# Substitutions in a nanobody designed against a Bacillota cytoplasmic protein

The target is a cytoplasmic protein from Bacillota, or possibly one domain of it.

Target sequence: MEKDTLTLLPNGSVIRLKEGTKKLVIYGRKQMLMTEPPRQFDYIGCLYPEGYINPDYTYVFNHEDIEEIIFRGYVDEEEEAFAGNLNE

Starting nanobody, numbered sequentially along the chain: QVQLQESGGGLVQAGGSLRLSCAASGRISYNIAMGWYRQAPGKERELVATILILGYTEYADSVRGRFTIARDNAKNTVYLQMNSLNPEDTAVYYCNARELDLDEPTRVHYWGQGTQVTVSS

Predicted complex (target, then binder):
Amino acid sequence: MEKDTLTLLPNGSVIRLKEGTKKLVIYGRKQMLMTEPPRQFDYIGCLYPEGYINPDYTYVFNHEDIEEIIFRGYVDEEEEAFAGNLNE
Amino acid sequence: QVQLQESGGGLVQAGGSLRLSCAASGRISYNIAMGWYRQAPGKERELVATILILGYTEYADSVRGRFTIARDNAKNTVYLQMNSLNPEDTAVYYCNARELDLDEPTRVHYWGQGTQVTVSS
């Protein structure tokens, strides 16, 4: 229950953003861009179904940017432990 | 709908330095990669340096170690610090921005007007 308020989607999730029709695959959470000032995003994704191509074909976004969750990725005890630490 | 305005070009003697700036305006997101290309007379436009959304940088071999690209997201500005300039660096330098189009997953490119850099001996 309480995971749903603060728990990010697992890697491998397929989603679509409010700003586009192309599906993305999440492959990272809590991504920190080392800019001035530094910025953190909930997710980084690559294109579905192509997968990771190169850094020009990646996209950072936040949970509120998601329009549709098409598929939730694999979750086991390792993912639950990792995700719990992301909320620190 | 990104607009790019370059500045900082000019004439400099060999061994000197210049700093180019490129200010972006319009709809600017963190998912825009930015960089610099150059074109010398009679040559094709070539990549000089680029900085990607995660801060990863790439440089042409001919400028590695002499040029540094940096990005100030608060000002939506990318800089190219050019040191140890030589006459072969003479070219029109173009600012470039690009983003992934999530309706048709191709990259959309935006270009500045160019700024002349001339390195004399």
């Amino acid at each position: 229950m309480e995971k749903d308020t603060l728990t990010l989607l697992p890697n491998g999730s397929v989603i679509r953003l409010k700003e586009g029709t192309k599906k993305l695959v999440i492959y990272g959470r809590k991504q920190m861009l080392m800019t001035e000032p530094p910025r953190q995003f909930d997710y980084i994704g690559c294109l579905y179904p192509e997968g990771y191509i190169n850094p020009d074909y990646t996209y950072v976004f936040n949970h509120e940017d998601i329009e549709e969750i098409i598929f939730r990725g694999y979750v086991d005890e390792e993912e639950e432990a990792f995700a719990g630490n992301l909320n620190e | 709908q990104v607009q790019l305005q370059e500045s900082g070009g000019g004439l400099v003697q060999a061994g000197g330095s210049l700093r180019l700036s490129c200010a972006a305006s319009g709809r600017i997101s963190y998912n825009i990669a930015m960089g610099w290309y150059r074109q010398a007379p009679g040559k094709e436009r070539e990549l000089v340096a680029t900085i990607l959304i995660l801060g990863y940088t790439e440089y042409a071999d001919s400028v590695r170690g002499r040029f540094t690209i940096a990005r100030d997201n608060a000002k939506n500005t990318v800089y190219l610090q050019m040191n140890s300039l030589n006459p072969e660096d003479t070219a029109v330098y173009y600012c470039n921005a690009r983003e992934l189009d999530l309706d048709e997953p191709t990259r959309v490119h935006y270009w500045g007007q160019g700024t002349q850099v001339t390195v004399s001996s």

All structures and binding effects here were predicted rather than measured, and they may be mistaken.

## L100A

The L100A mutant was far less likely to bind than the starting design, by the model. L100, in the nanobody's CDR3 loop, had rested against the target's L47 and Y57. With alanine there, the complex could no longer be placed reliably. A methyl group probably cannot reach across the space that leucine filled, leaving this hydrophobic patch uncovered.

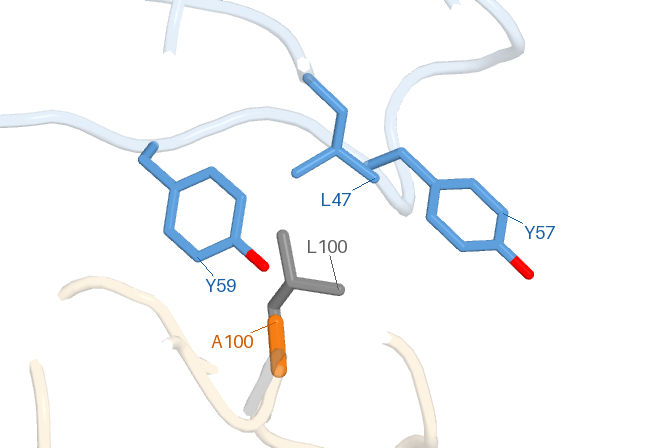
L100A beside the target's L47, Y57 and Y59, with the old side chain in gray, the new one in orange and target residues in blue. Here and below, any dashes link polar atoms that lie close in one sampled model; the text goes by what most predictions agree on, which may be fewer bonds.

## Y30S/L54R/L102I

This triple mutant was strongly disfavored by the calculation. In CDR1, Y30 had lain against the target's L33, R39 and F41 and hydrogen-bonded to R39. L54, in CDR2, had touched the target's L33 and I44. L102, in CDR3, had met E19 and Y59 while its backbone paired with that of the target's T21 and K22.

No dependable binding arrangement emerged. Removing a ring, putting a charge near hydrophobic residues and branching a side chain next to the backbone could each have hurt, but their effects could not be separated.

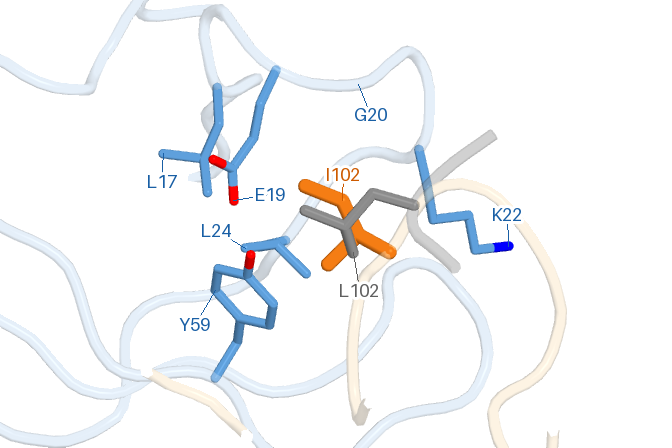
L102I, laid onto the earlier design's pose, near the target's L17, E19, K22 and Y59.

## L52K

Lysine at CDR2 position 52 was expected to make a weaker binder. The original leucine had leaned on the target's P55, and the mutant's placement was uncertain. The target's acidic D56 lay close by, but a flexible, charged side chain may have been a poor cover for the nonpolar proline ring.

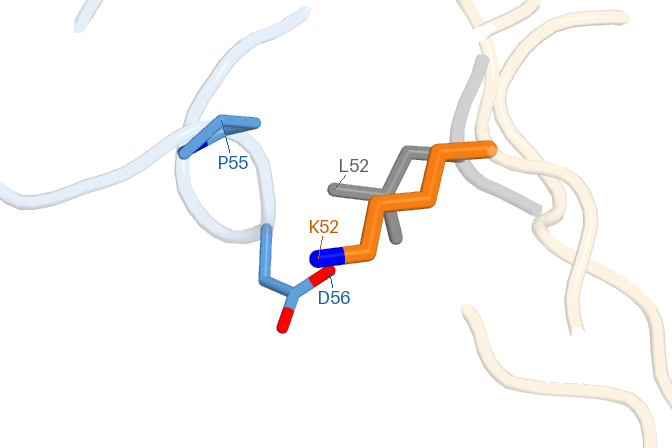
L52K next to the target's P55 and D56.

## N31S

N31S, in CDR1, was computed to be highly unfavorable. The asparagine had touched the target's Y59 and V60 and hydrogen-bonded to the backbone of V60, whereas the mutant found no convincing fit. Serine can also form hydrogen bonds, but it is shorter and perhaps could not reach that backbone.

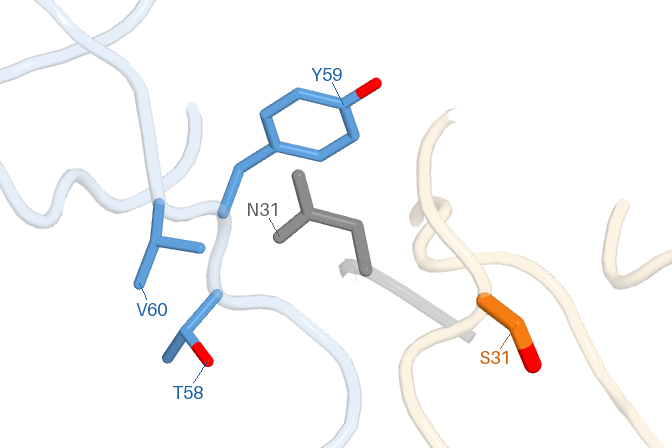
N31S, overlaid on the earlier pose, with the target's T58, Y59 and V60.

## Y30L/N31S/D103E

Combining Y30L, N31S and D103E made binding much less likely, by the model. Leucine lacked the hydroxyl that Y30 had offered the target's R39. Glutamate lengthened CDR3 residue D103, which had hydrogen-bonded to the target's T21, including its backbone. The complex was too uncertain to yield new contacts. Since N31S had been damaging alone, the result said little about the other two substitutions.

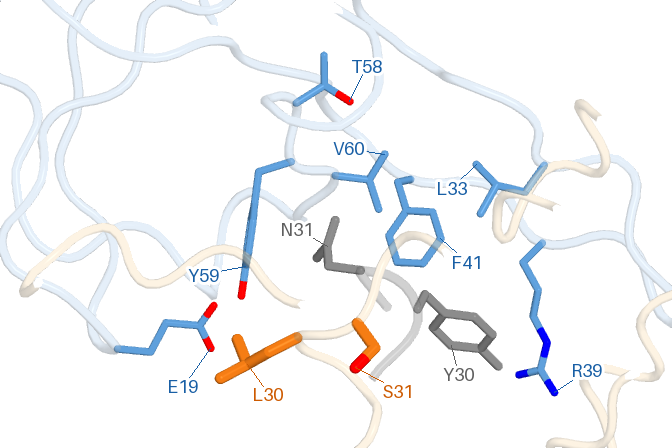
Y30L and N31S, superimposed on the earlier pose, near the target's L33, R39, F41, Y59 and V60.

## L102Y

The calculation heavily disfavored L102Y, and it left the nanobody without a clear position on the target. The leucine had sat against the target's E19 and Y59, right where CDR3 formed backbone hydrogen bonds with T21 and K22. A rigid ring with a polar tip may not have fitted there without disturbing that pairing.

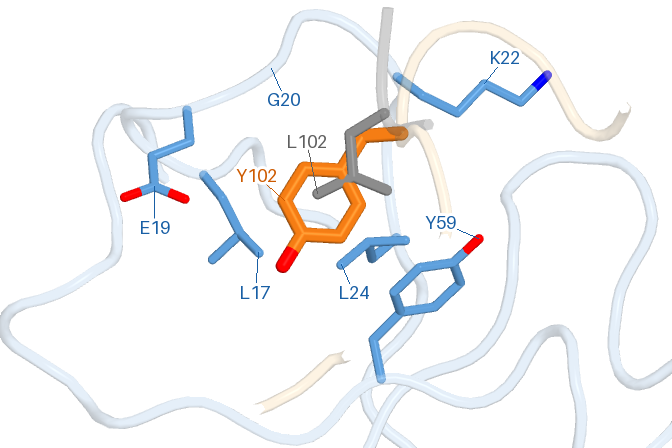
L102Y among the target's L17, E19, G20, K22, L24 and Y59.

## R107L

The R107L mutant was expected to be a much stronger binder and became the best design so far. In CDR3, R107 had lain along the target's D56 and Y57 and formed a salt bridge with D56. Leucine gave up the salt bridge but still touched both residues.

The nanobody's R98 also paired with D56, so the charge at 107 may have been redundant. A compact hydrophobic side chain could plausibly cover Y57 at a lower cost in lost flexibility and displaced water.

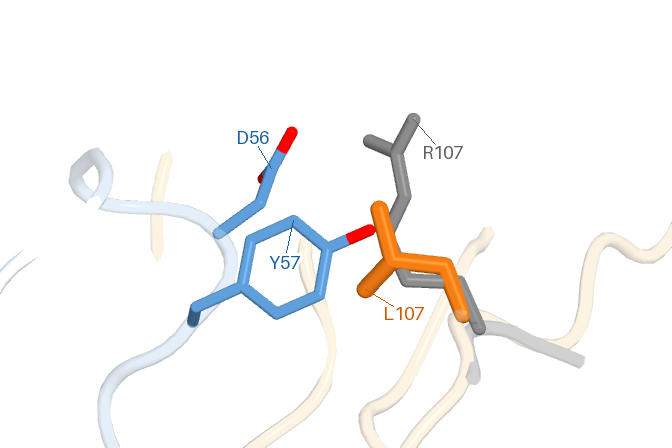
R107L against the target's D56 and Y57.

## L107Q

Changing the new leucine to glutamine was computed to be very unfavorable relative to the R107L design. Q107 hydrogen-bonded to the backbone of the target's D56 but lost the close fit against D56 and Y57. Elsewhere, the nanobody's Y30 lost touch with the target's L33. As with arginine, a polar interaction seemed to be worth less here than leucine's nonpolar contact.

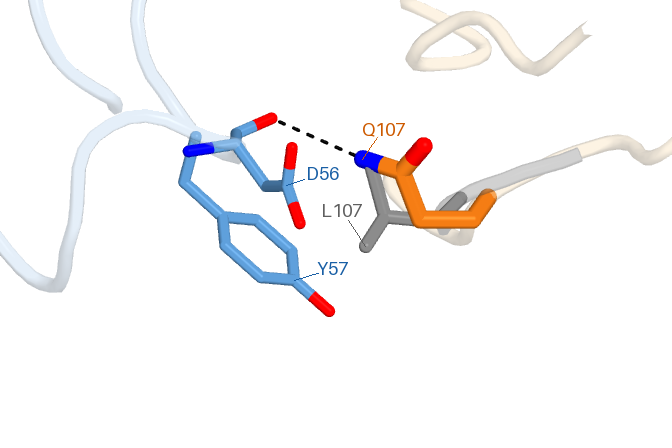
L107Q beside the target's D56 and Y57.

## L102E

With L102E added to the R107L design, the nanobody was far less likely to bind, by the model. L102 had retained its contact with the target's Y59 and its backbone bonds to T21 and K22, but the mutant had no well-defined placement. Glutamate probably sacrificed the hydrophobic fit, and its charge may also have been unwelcome near the target's E19.

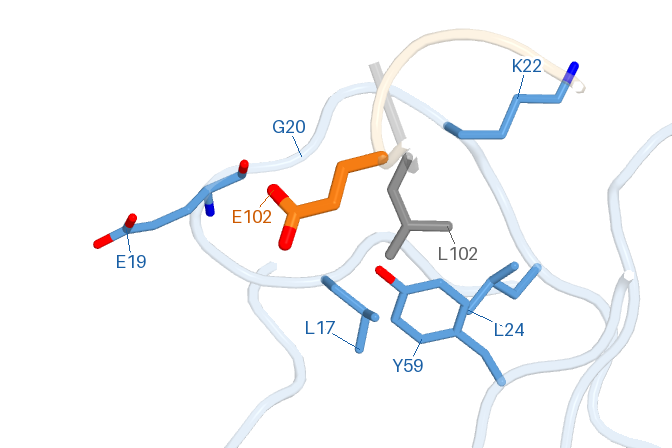
L102E with the target's L17, E19, K22 and Y59 around it.

## L54A/L102S/L107F

These three substitutions together were expected to give a far weaker binder, and no trustworthy complex was obtained. Alanine shortened the side chain that had reached the target's L33 and I44, serine shortened the one against Y59, and phenylalanine added bulk beside D56 and Y57. Lost hydrophobic contact was a plausible cause, but the effect of phenylalanine at 107 remained unknown.

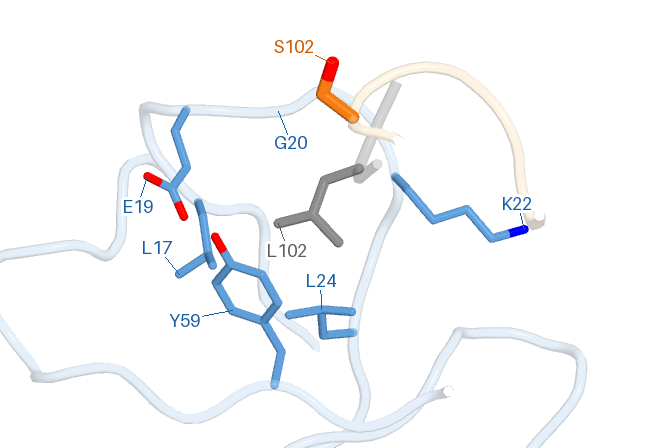
L102S, laid onto the earlier pose, near the target's L17, E19, K22 and Y59.

## R98D

R98D was sharply disfavored by the calculation. This CDR3 arginine had rested against the target's D56 and formed a salt bridge with it, and the mutant could not be positioned with confidence. Aspartate presumably turned attraction into repulsion, and with leucine at 107 there was no neighboring arginine to compensate.

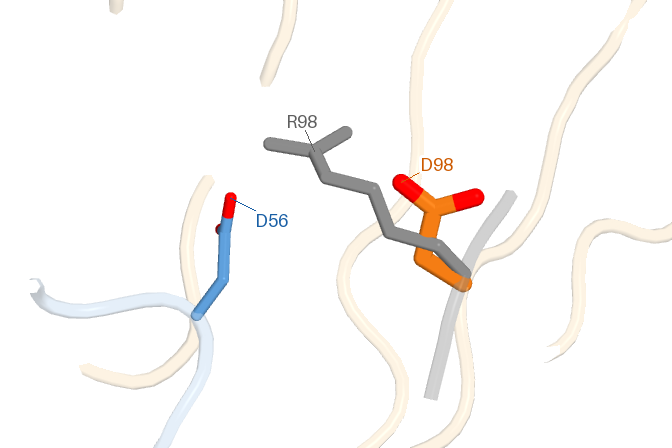
R98D facing the target's D56.

## L102W

Tryptophan at position 102 was computed to be strongly unfavorable. Leucine's contact with the target's Y59 and its backbone pairing with T21 and K22 gave way to an uncertain complex. Taken with L102Y, this suggested that hydrophobic character was not enough and that the site also restricted size and shape.

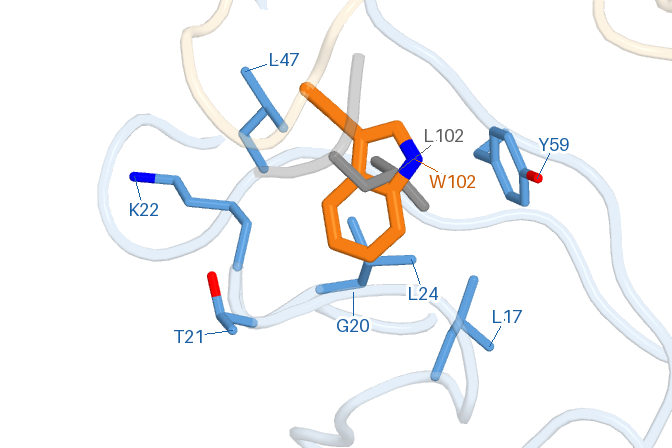
L102W amid the target's L17, T21, K22, L24, L47 and Y59.

## L52Y

Adding L52Y to the R107L design made it more likely to bind, by the model, and this mutant became the best design so far. Leucine had touched only the target's P55, while tyrosine kept that contact and extended to D56. Aromatic rings often sit well against proline, and a broad, flat face may have provided the cover that lysine could not.

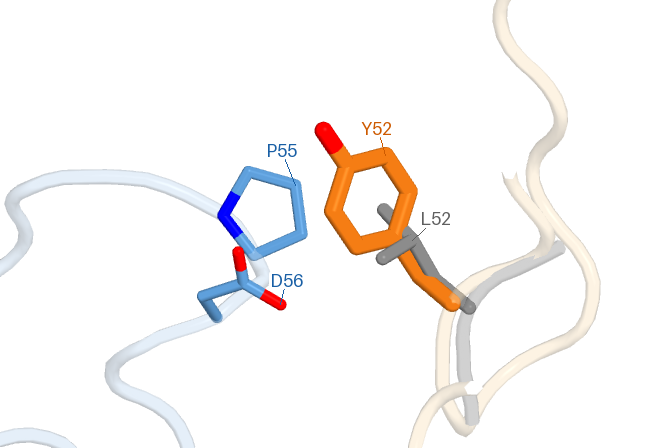
L52Y alongside the target's P55 and D56.

## L102Q

The L102Q mutant was expected to bind much more weakly than the L52Y/R107L design. Glutamine kept the backbone bonds to the target's T21 and K22, still touched Y59 and added a hydrogen bond to it. Elsewhere in the nanobody, N31 gained contact with the target's V60, while P105 lost contact with K22.

These contacts did not readily explain so large a drop. One possibility was that shielding a polar amide from water, near the target's L17 and L24, cost more than the new bond returned.

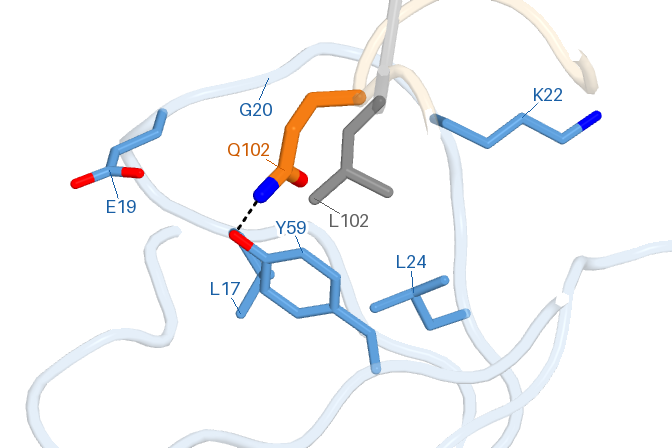
L102Q near the target's L17, E19, K22, L24 and Y59.

## L54F/E99D/D103G

The calculation strongly disfavored L54F/E99D/D103G and gave no reliable arrangement for it. Phenylalanine enlarged the residue next to the target's L33 and I44. Glycine removed the side chain that had hydrogen-bonded to T21 and probably loosened CDR3. The nanobody's E99 had made no lasting target contact, though shortening it could have affected the loop. No single substitution could be blamed.

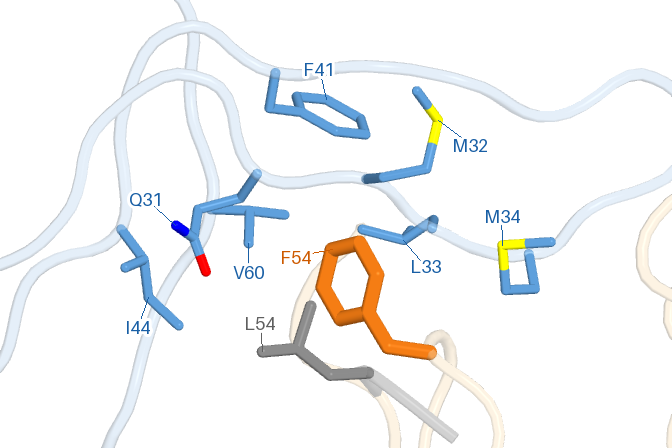
L54F, overlaid on the earlier pose, near the target's L33, F41 and I44.

## A33N/I53K/D103N

This combination was computed to be favorable, and it replaced L52Y/R107L as the best design so far. In CDR1, A33 had only grazed the target's D56, whereas N33 hydrogen-bonded to it. In CDR2, I53 had just brushed the target's L33, T58, Y59 and V60. K53 hydrogen-bonded to both the backbone and side chain of T58 and lay against V60. N103 still bonded to the backbone of the target's T21, and its own backbone now bonded to that residue too.

The nanobody's A74 also gained contact with the target's E36, and L102 with L17, while L54 lost touch with I44. Turning marginal contacts into hydrogen bonds may have helped, as may a more positive charge facing an acidic target, but no substitution was tested alone.

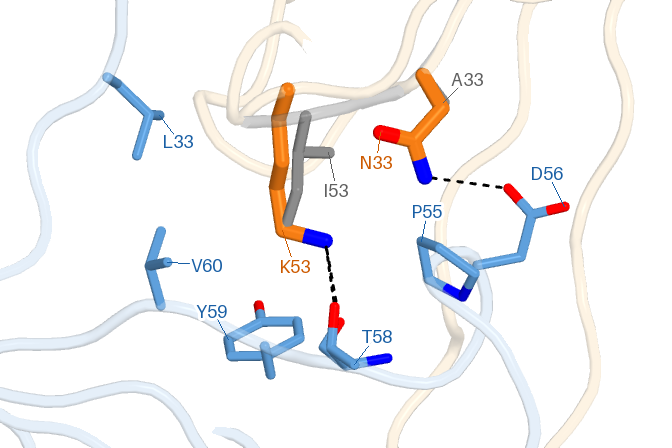
I53K and A33N with the target's D56, T58, Y59 and V60.

## The resulting design

The best design overall was A33N/L52Y/I53K/D103N/R107L. It was expected to be a much stronger binder than the starting nanobody, and its interface was predicted with confidence.

Final sequence: QVQLQESGGGLVQAGGSLRLSCAASGRISYNINMGWYRQAPGKERELVATIYKLGYTEYADSVRGRFTIARDNAKNTVYLQMNSLNPEDTAVYYCNARELDLNEPTLVHYWGQGTQVTVSS

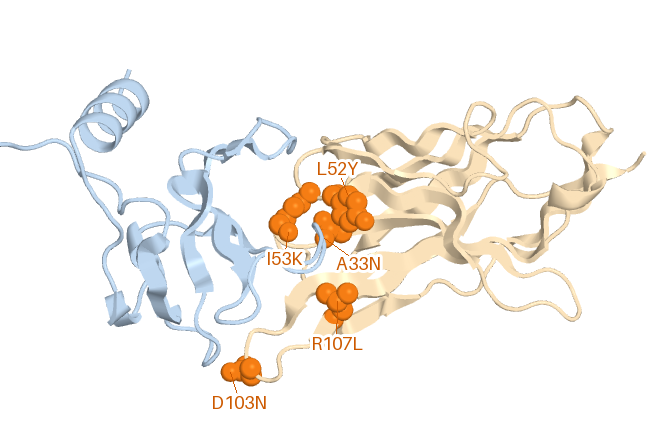
The whole final complex, with the target in pale blue, the nanobody in pale orange and the side chains that differ from the start as orange spheres.

## What this target wants from a binder

The predictions favored a binder that combined hydrophobic cover and well-placed polar bonds along the target's P55 to V60 stretch. That meant leucines at nanobody positions 100 and 107 against the target's Y57, tyrosine at 52 over P55, arginine at 98 paired with D56, and asparagine at 31 reaching the backbone of V60. Leucine at 102, beside the target's Y59 and the T21–K22 loop, was preferred over every alternative tried.

N33, K53 and N103 were favored as a group, offering hydrogen bonds to the target's D56, T58 and T21. Y30 and L54 covered the patch around the target's L33, although neither was changed in isolation.

The calculations argued against shortening positions 31 or 100, reversing the charge at 98, placing lysine at 52, or putting aromatic or polar side chains at 102. At both 102 and 107, they disfavored giving up a leucine to gain a hydrogen bond.